# A minibinder against a GAD-like domain protein

The binder covers a mixed surface on its target, a GAD-like domain-containing protein from Methylobacterium. Strands and loops present an aromatic patch that includes F54, F89, F93 and F114. Charged residues border it, with D16 and R17 on a helix, and R103, E105 and R108 along a strand and loop.

Target sequence: MATEKYESDFDELVADRNPSIVRNFSYEGENDIPEHLKYMWSKVGISSWEGGTFWTCDPAMVWGAIEDSLERKKLLKASECVPYAISAFGSVFAWNEMLGVIRFEFQRGRIISFNNPDNLKK

Starting binder, 92 residues: SYLSDDDKRVLNEDIPKIINEINNIGDLDLDKQRLDVDSSEDKRIIRDKVVIIVQKLRNILDGKTPTPEQQEIIDFIISLLDIFIASVFLGN

Predicted complex (target, then binder):
Amino acid sequence: MATEKYESDFDELVADRNPSIVRNFSYEGENDIPEHLKYMWSKVGISSWEGGTFWTCDPAMVWGAIEDSLERKKLLKASECVPYAISAFGSVFAWNEMLGVIRFEFQRGRIISFNNPDNLKK
Amino acid sequence: SYLSDDDKRVLNEDIPKIINEINNIGDLDLDKQRLDVDSSEDKRIIRDKVVIIVQKLRNILDGKTPTPEQQEIIDFIISLLDIFIASVFLGN
């Protein structure tokens, strides 16, 4: 996606949905993350959306859960994931350079890739 | 735990009606975790409906344990919310 298009669409979305911003945040970790995640955090920081239906998050907020979820996985390391959002039902959304967006369903013990849903079963 | 008659109505009638409205507007593919819509206005309408469904579900589940049949509906709505969240942040 072109950066200018994403930024324009995201600004419109923020104006339309008016999330509740809790604090500023910028990613300072070592992983390479998409420019649109940097832009998201620069605009809405750590924020609550839709009355608490989902949140953007600081990776540190969920880091322990990510490490526990991946403890026995051989192909995916917690250090390679950058969590950025959580839902009211316990899903954690993370960026991985190789897999793109992945979802941790802690209530069901599953990890799902949005780009290729079947590739994380192992 | 017991759902009230009102909670049962919300789960079995109100929520499915809204899901049907979403399916009439867009092309939902849970296997591919996608929601295809033709216009920005339709996408906004669907986002509003997803929020309504999720809020209704959260109200029903406050302090209650769903039956296995109810859990199936709940899992569907969670998947729909997750598709919505993906569309919000990464331009799906």

The binder makes contact through helices 2 and 3 and through Q33 on strand 2. Each mutant is compared with the incumbent, the best design so far. All structures and outcomes here are computed predictions, not laboratory measurements.

## Helix 3 and the loop before strand 2

The first mutant combines K32→F and L90→F, and predicted binding goes down. The binder's K32, in a loop, only grazes target P117, while its L90, on helix 3, rests against target H36, L37 and V101. The mutant has no reliable pose. A rigid ring may fit poorly where leucine sat, but either swap could be responsible.

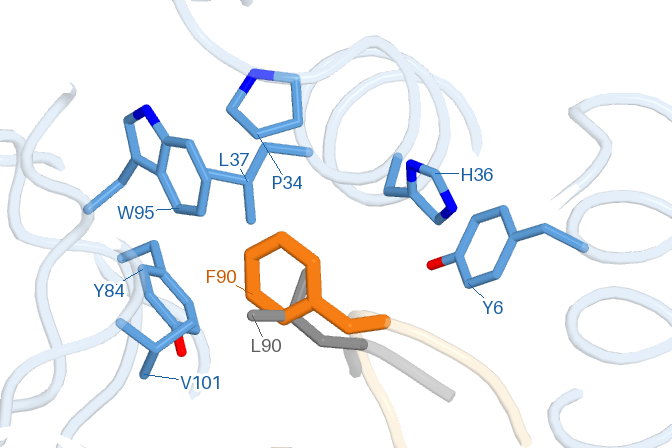
L90→F near target H36, L37 and V101, with the old side chain gray, the new one orange and target residues blue. In every panel, a dashed line is a polar contact in that particular model; a bond that most other predictions lack is treated as absent in the text.

With D31→K and S79→D, the modelled interaction is strengthened. Binder position 31 brushes target P117 before and after. On helix 3, S79 has no lasting contact, whereas D79 forms salt bridges with target R103 and R108, though it also sits near the like-charged E105. Pairing with the arginines is the likelier source of the gain, but the swaps are not separated. Both are carried into the new incumbent.

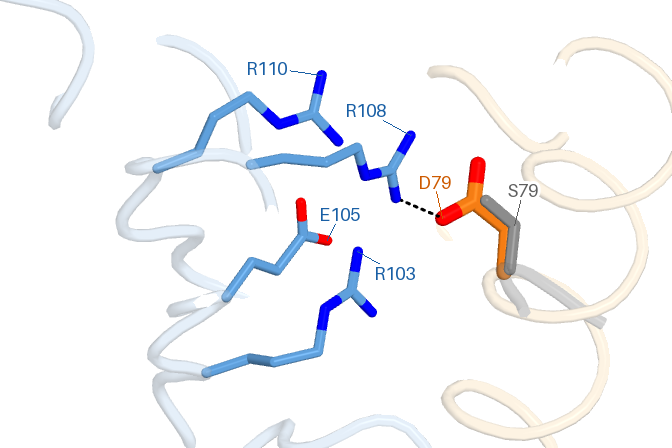
S79→D with target R103, E105, R108 and R110.

The K32→V and F89→N mutant is predicted to bind far less favorably than the incumbent. Binder K32 lightly touches target F114 and P117, but binder F89, on helix 3, nestles among target F10, M40, W49, F54 and Y84. No convincing pose remains. A small polar amide is probably a poor filler for that hydrophobic pocket, although the loop swap may contribute.

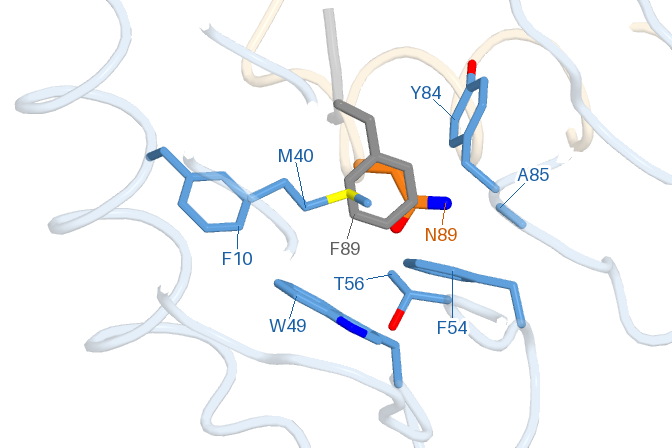
F89→N among target F10, M40, W49, F54 and Y84.

Pairing K31→W with D75→Q counts as strongly affinity-reducing in the prediction. Binder K31 is only just in contact with target P117, and binder D75, on helix 3, lies against target R108. The mutant cannot be placed with confidence. It adds a bulky ring to the loop and removes a negative charge beside an arginine, and this comparison cannot tell those effects apart.

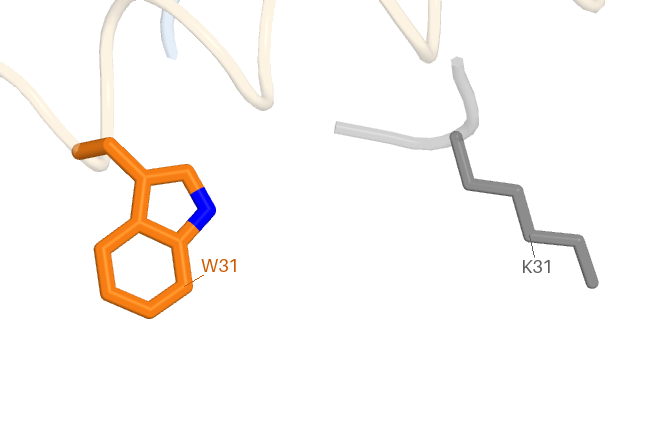
K31→W laid onto the earlier design's pose, with no target residue close enough to draw.

## Helix 2 and the neighboring face of helix 3

The V51→Y and I78→L mutant is a weaker predicted binder than the incumbent. On binder helix 2, V51 touches target E50, and tyrosine also reaches target R17 and F54. Binder position 78, on helix 3, keeps its contact with target F89. Elsewhere, the binder loses Q33's hydrogen bond to target R103 and D79's salt bridge to target R108. Extra contact in one place seems to come at a cost in another.

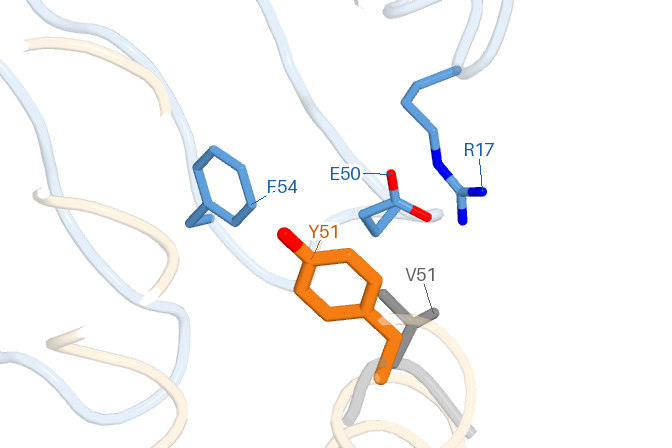
V51→Y with target R17, E50 and F54.

For R58→M, predicted binding stays about level. R58, on binder helix 2, hydrogen-bonds to the backbone of target G51 and leans on target A88. Methionine keeps only the A88 contact, and binder D79 loses its salt bridge to target R103. Neither polar link appears essential here, and the incumbent stays.

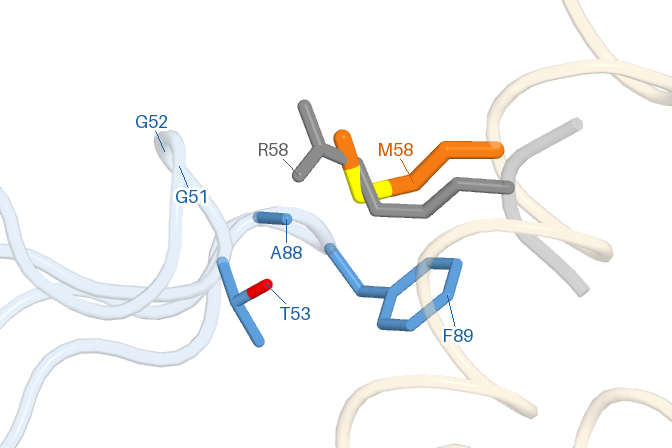
R58→M beside target G51, A88 and F89.

With R44→I and L81→R, the computed interaction is greatly weakened. R44, on binder helix 2, hardly reaches target D16, while L81, on helix 3, sits against target T53 and F89. No dependable pose is found. Burying a charge against an aromatic ring may be costly, but the arginine is not tested alone.

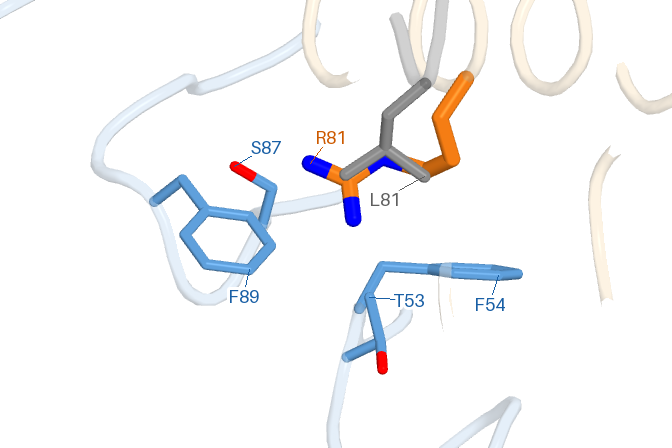
L81→R with target T53, F54, S87 and F89.

In the modelled complex, the D75→W and F89→H mutant binds much less favorably than the incumbent. The binder gives up its acid next to target R108 and its phenyl ring among target W49, F54 and Y84, and its placement becomes uncertain. Histidine, like asparagine, may be too polar for the pocket, but both come with a second swap.

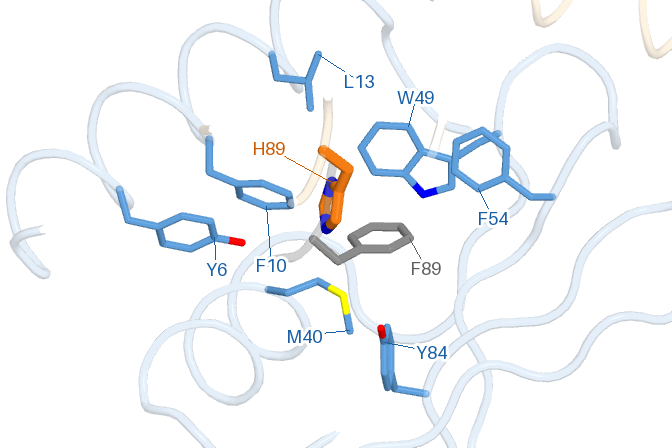
F89→H laid onto the earlier design's pose, among target F10, M40, W49, F54 and Y84.

## Strand 2 and the contacts around the target's F89

Q33→D is classed as roughly affinity-neutral in the prediction. The binder's Q33 hydrogen-bonds to target R103 and lies against target I112, F114 and P117. The shorter aspartate retains only F114 and makes no salt bridge with R103. The lost contacts apparently matter little in this design, and the swap is not kept.

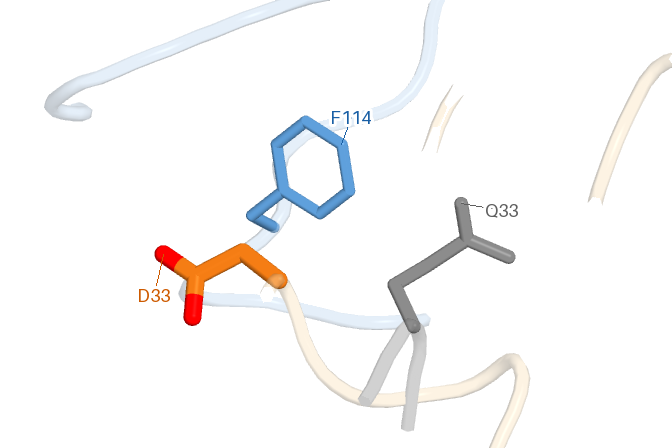
Q33→D beside target F114, with the old binder laid onto the new pose.

The Q33→R and L57→V mutant differs little from the incumbent in expected binding. Binder R33 still touches target F114, but replaces the hydrogen bond to target R103 with a nearby like charge. On binder helix 2, the smaller V57 still reaches target F89. Position 33 seems to accept either charge, and the incumbent is unchanged.

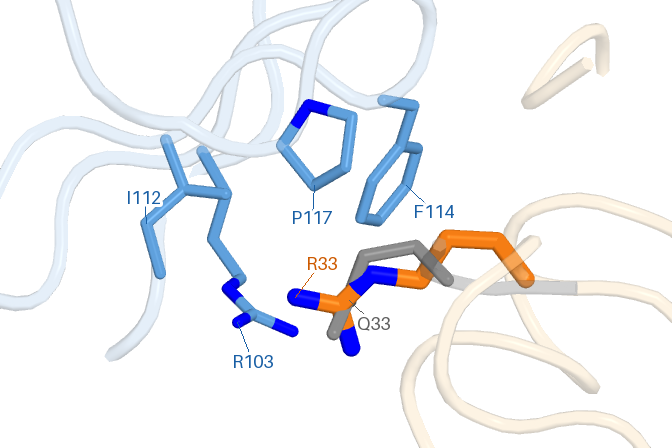
Q33→R with target R103, I112, F114 and P117.

For R58→I, predicted binding holds about steady. The binder loses its hydrogen bond to target G51 and its contact with target A88, and isoleucine settles against target F89 instead. As with methionine, nonpolar contact seems an adequate substitute but no improvement, so arginine stays.

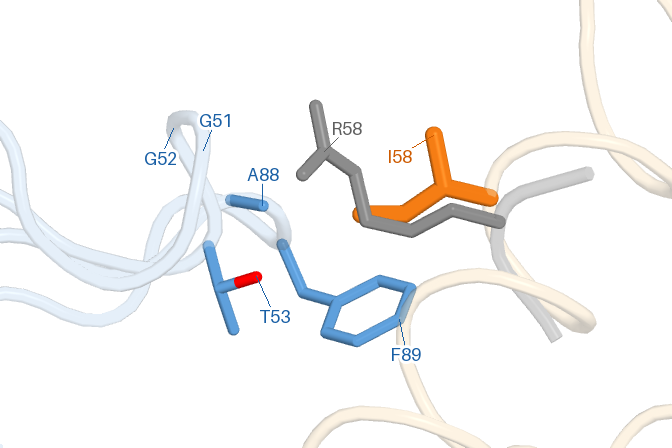
R58→I beside target G51, A88 and F89.

## Helix 3 and its flanking contacts

With D79→T, the predicted interaction is greatly strengthened. The binder trades its salt bridges to target R103 and R108 for a hydrogen bond to R108, and no longer holds this negative charge near target E105. Helix 3 also resettles: its D82 gains a hydrogen bond to target S87, its I85 meets target T53 and its F89 meets target E50, while its L81 and F84 lose some packing.

Threonine may succeed by engaging R108, which serine did not do steadily, without aspartate's repulsion from E105. This mutant becomes the incumbent.

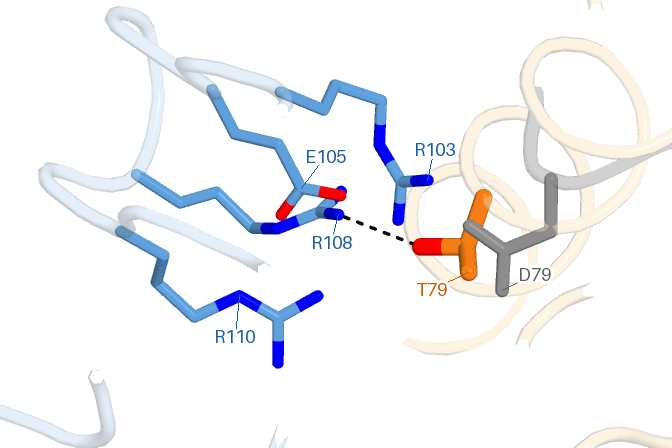
D79→T with target R103, E105, R108 and R110.

The K32→F and R58→L mutant binds far less favorably than this incumbent in the model. Binder F32 loses lysine's faint contact with target F114. Binder L58 rests on target A88 and F89 but cannot make arginine's hydrogen bond to target G51. The pose shifts, and binder D82 loses target S87. Other nonpolar residues at 58 were tolerated, which casts suspicion on F32, though that was in the previous incumbent.

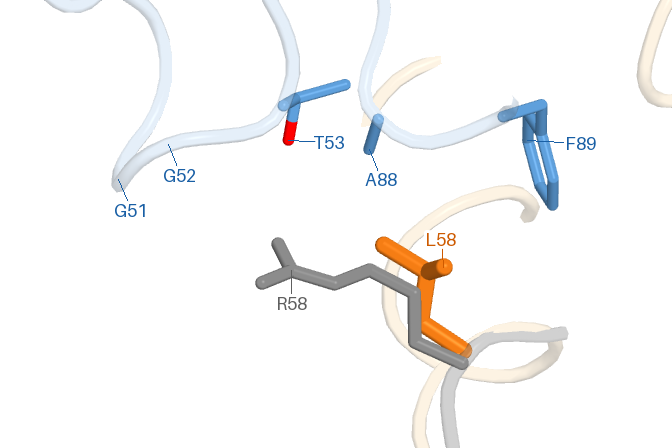
R58→L beside target G51, A88 and F89.

Together, K32→P and I85→L are classed as sharply reducing predicted affinity. Binder K32 just skims target F114, and binder I85, on helix 3, fits against target T53 and F54. The mutant has no trustworthy pose. Proline could distort the loop, or leucine's different branching could spoil the fit.

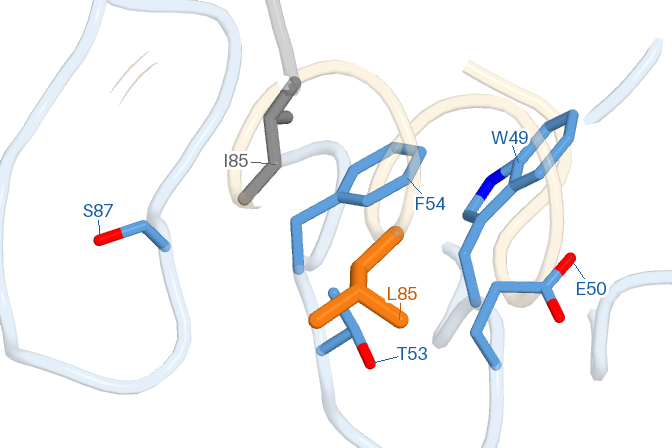
I85→L laid onto the earlier design's pose, near target T53, F54 and S87.

The I78→T and L90→Y mutant is expected to be a much weaker binder than the incumbent. The smaller, polar T78 makes only glancing contact with target F89, where the binder's isoleucine packed. In this incumbent, binder L90 lies on target F54, A85 and F93, whereas tyrosine sits by target P34, Y84, W95 and V101. Either lost packing or the relocated side chain could account for the drop.

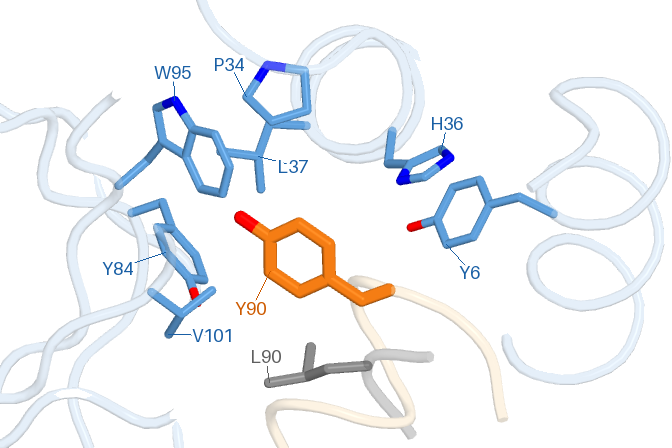
L90→Y near target P34, Y84, W95 and V101, with the old binder laid onto the new pose.

For Q33→L, predicted binding falls steeply. Leucine keeps target F114 but loses target I112 and the hydrogen bond to target R103. The pose shifts, and binder D82 parts from target S87. Aspartate and arginine lost that R103 bond harmlessly, so its loss is not a full explanation. The site may need a polar residue, or this incumbent may depend more on glutamine.

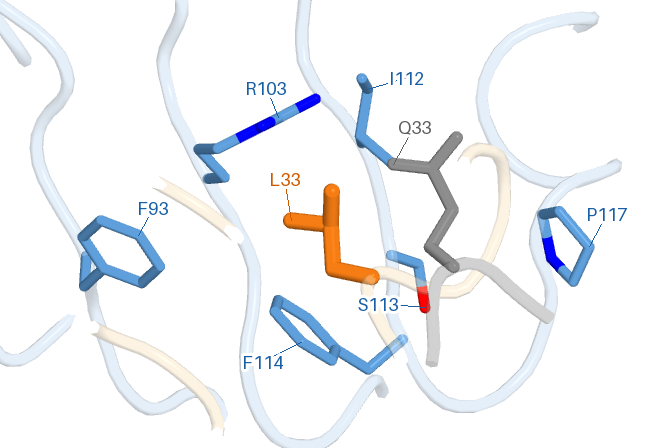
Q33→L with target F93, R103, I112 and F114.

With D75→Q alone, the modelled interaction is severely weakened. Binder D75 lies against target R108 and shares a backbone hydrogen bond with it, while the mutant has no well-defined pose. Negative charge near that arginine probably matters, which would also fit the earlier losses in mutants carrying glutamine or tryptophan here.

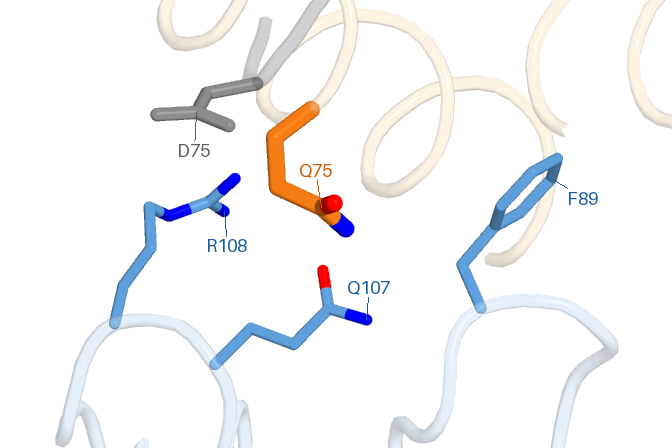
D75→Q laid onto the earlier design's pose, near target F89, Q107 and R108.

## The whole interface

The best design is the D79→T mutant, which differs from the start by D31→K and S79→T. It is predicted to bind far better than the starting design, with a confidently modelled interface.

Final binder: SYLSDDDKRVLNEDIPKIINEINNIGDLDLKKQRLDVDSSEDKRIIRDKVVIIVQKLRNILDGKTPTPEQQEIIDFIITLLDIFIASVFLGN

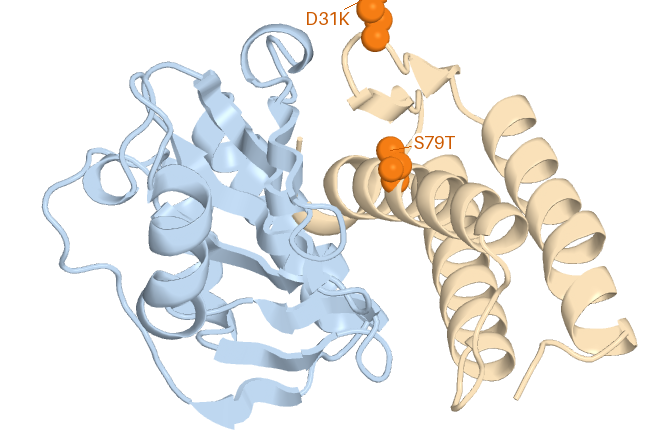
The final complex, with the target pale blue, the binder pale orange and the side chains that differ from the start as orange spheres.

The predictions favor a hydrophobic face on binder helix 3, with I78 and L81 against target F89, and I85, F89 and L90 around target F54. Binder V54 and L57 add packing on target F89 from helix 2. Mutants that make the helix 3 face more polar or reshape it all fare worse, though each carries a second swap.

At the charged border, single swaps give clearer guidance. The predictions favor aspartate at binder position 75 and a small, neutral hydrogen-bonding threonine at 79, both beside target R108. Binder D82, never varied, pairs with target R103 and hydrogen-bonds to target S87 and S91. Position 33 appears to want a polar side chain, while 58 tolerated methionine and isoleucine in an earlier incumbent.

On these predictions, avoid neutralizing binder D75, returning an acid to 79 near target E105, or placing leucine at 33. Treat binder K32 cautiously too: it makes little contact, yet every mutant that replaces it, always alongside another swap, is predicted to bind worse.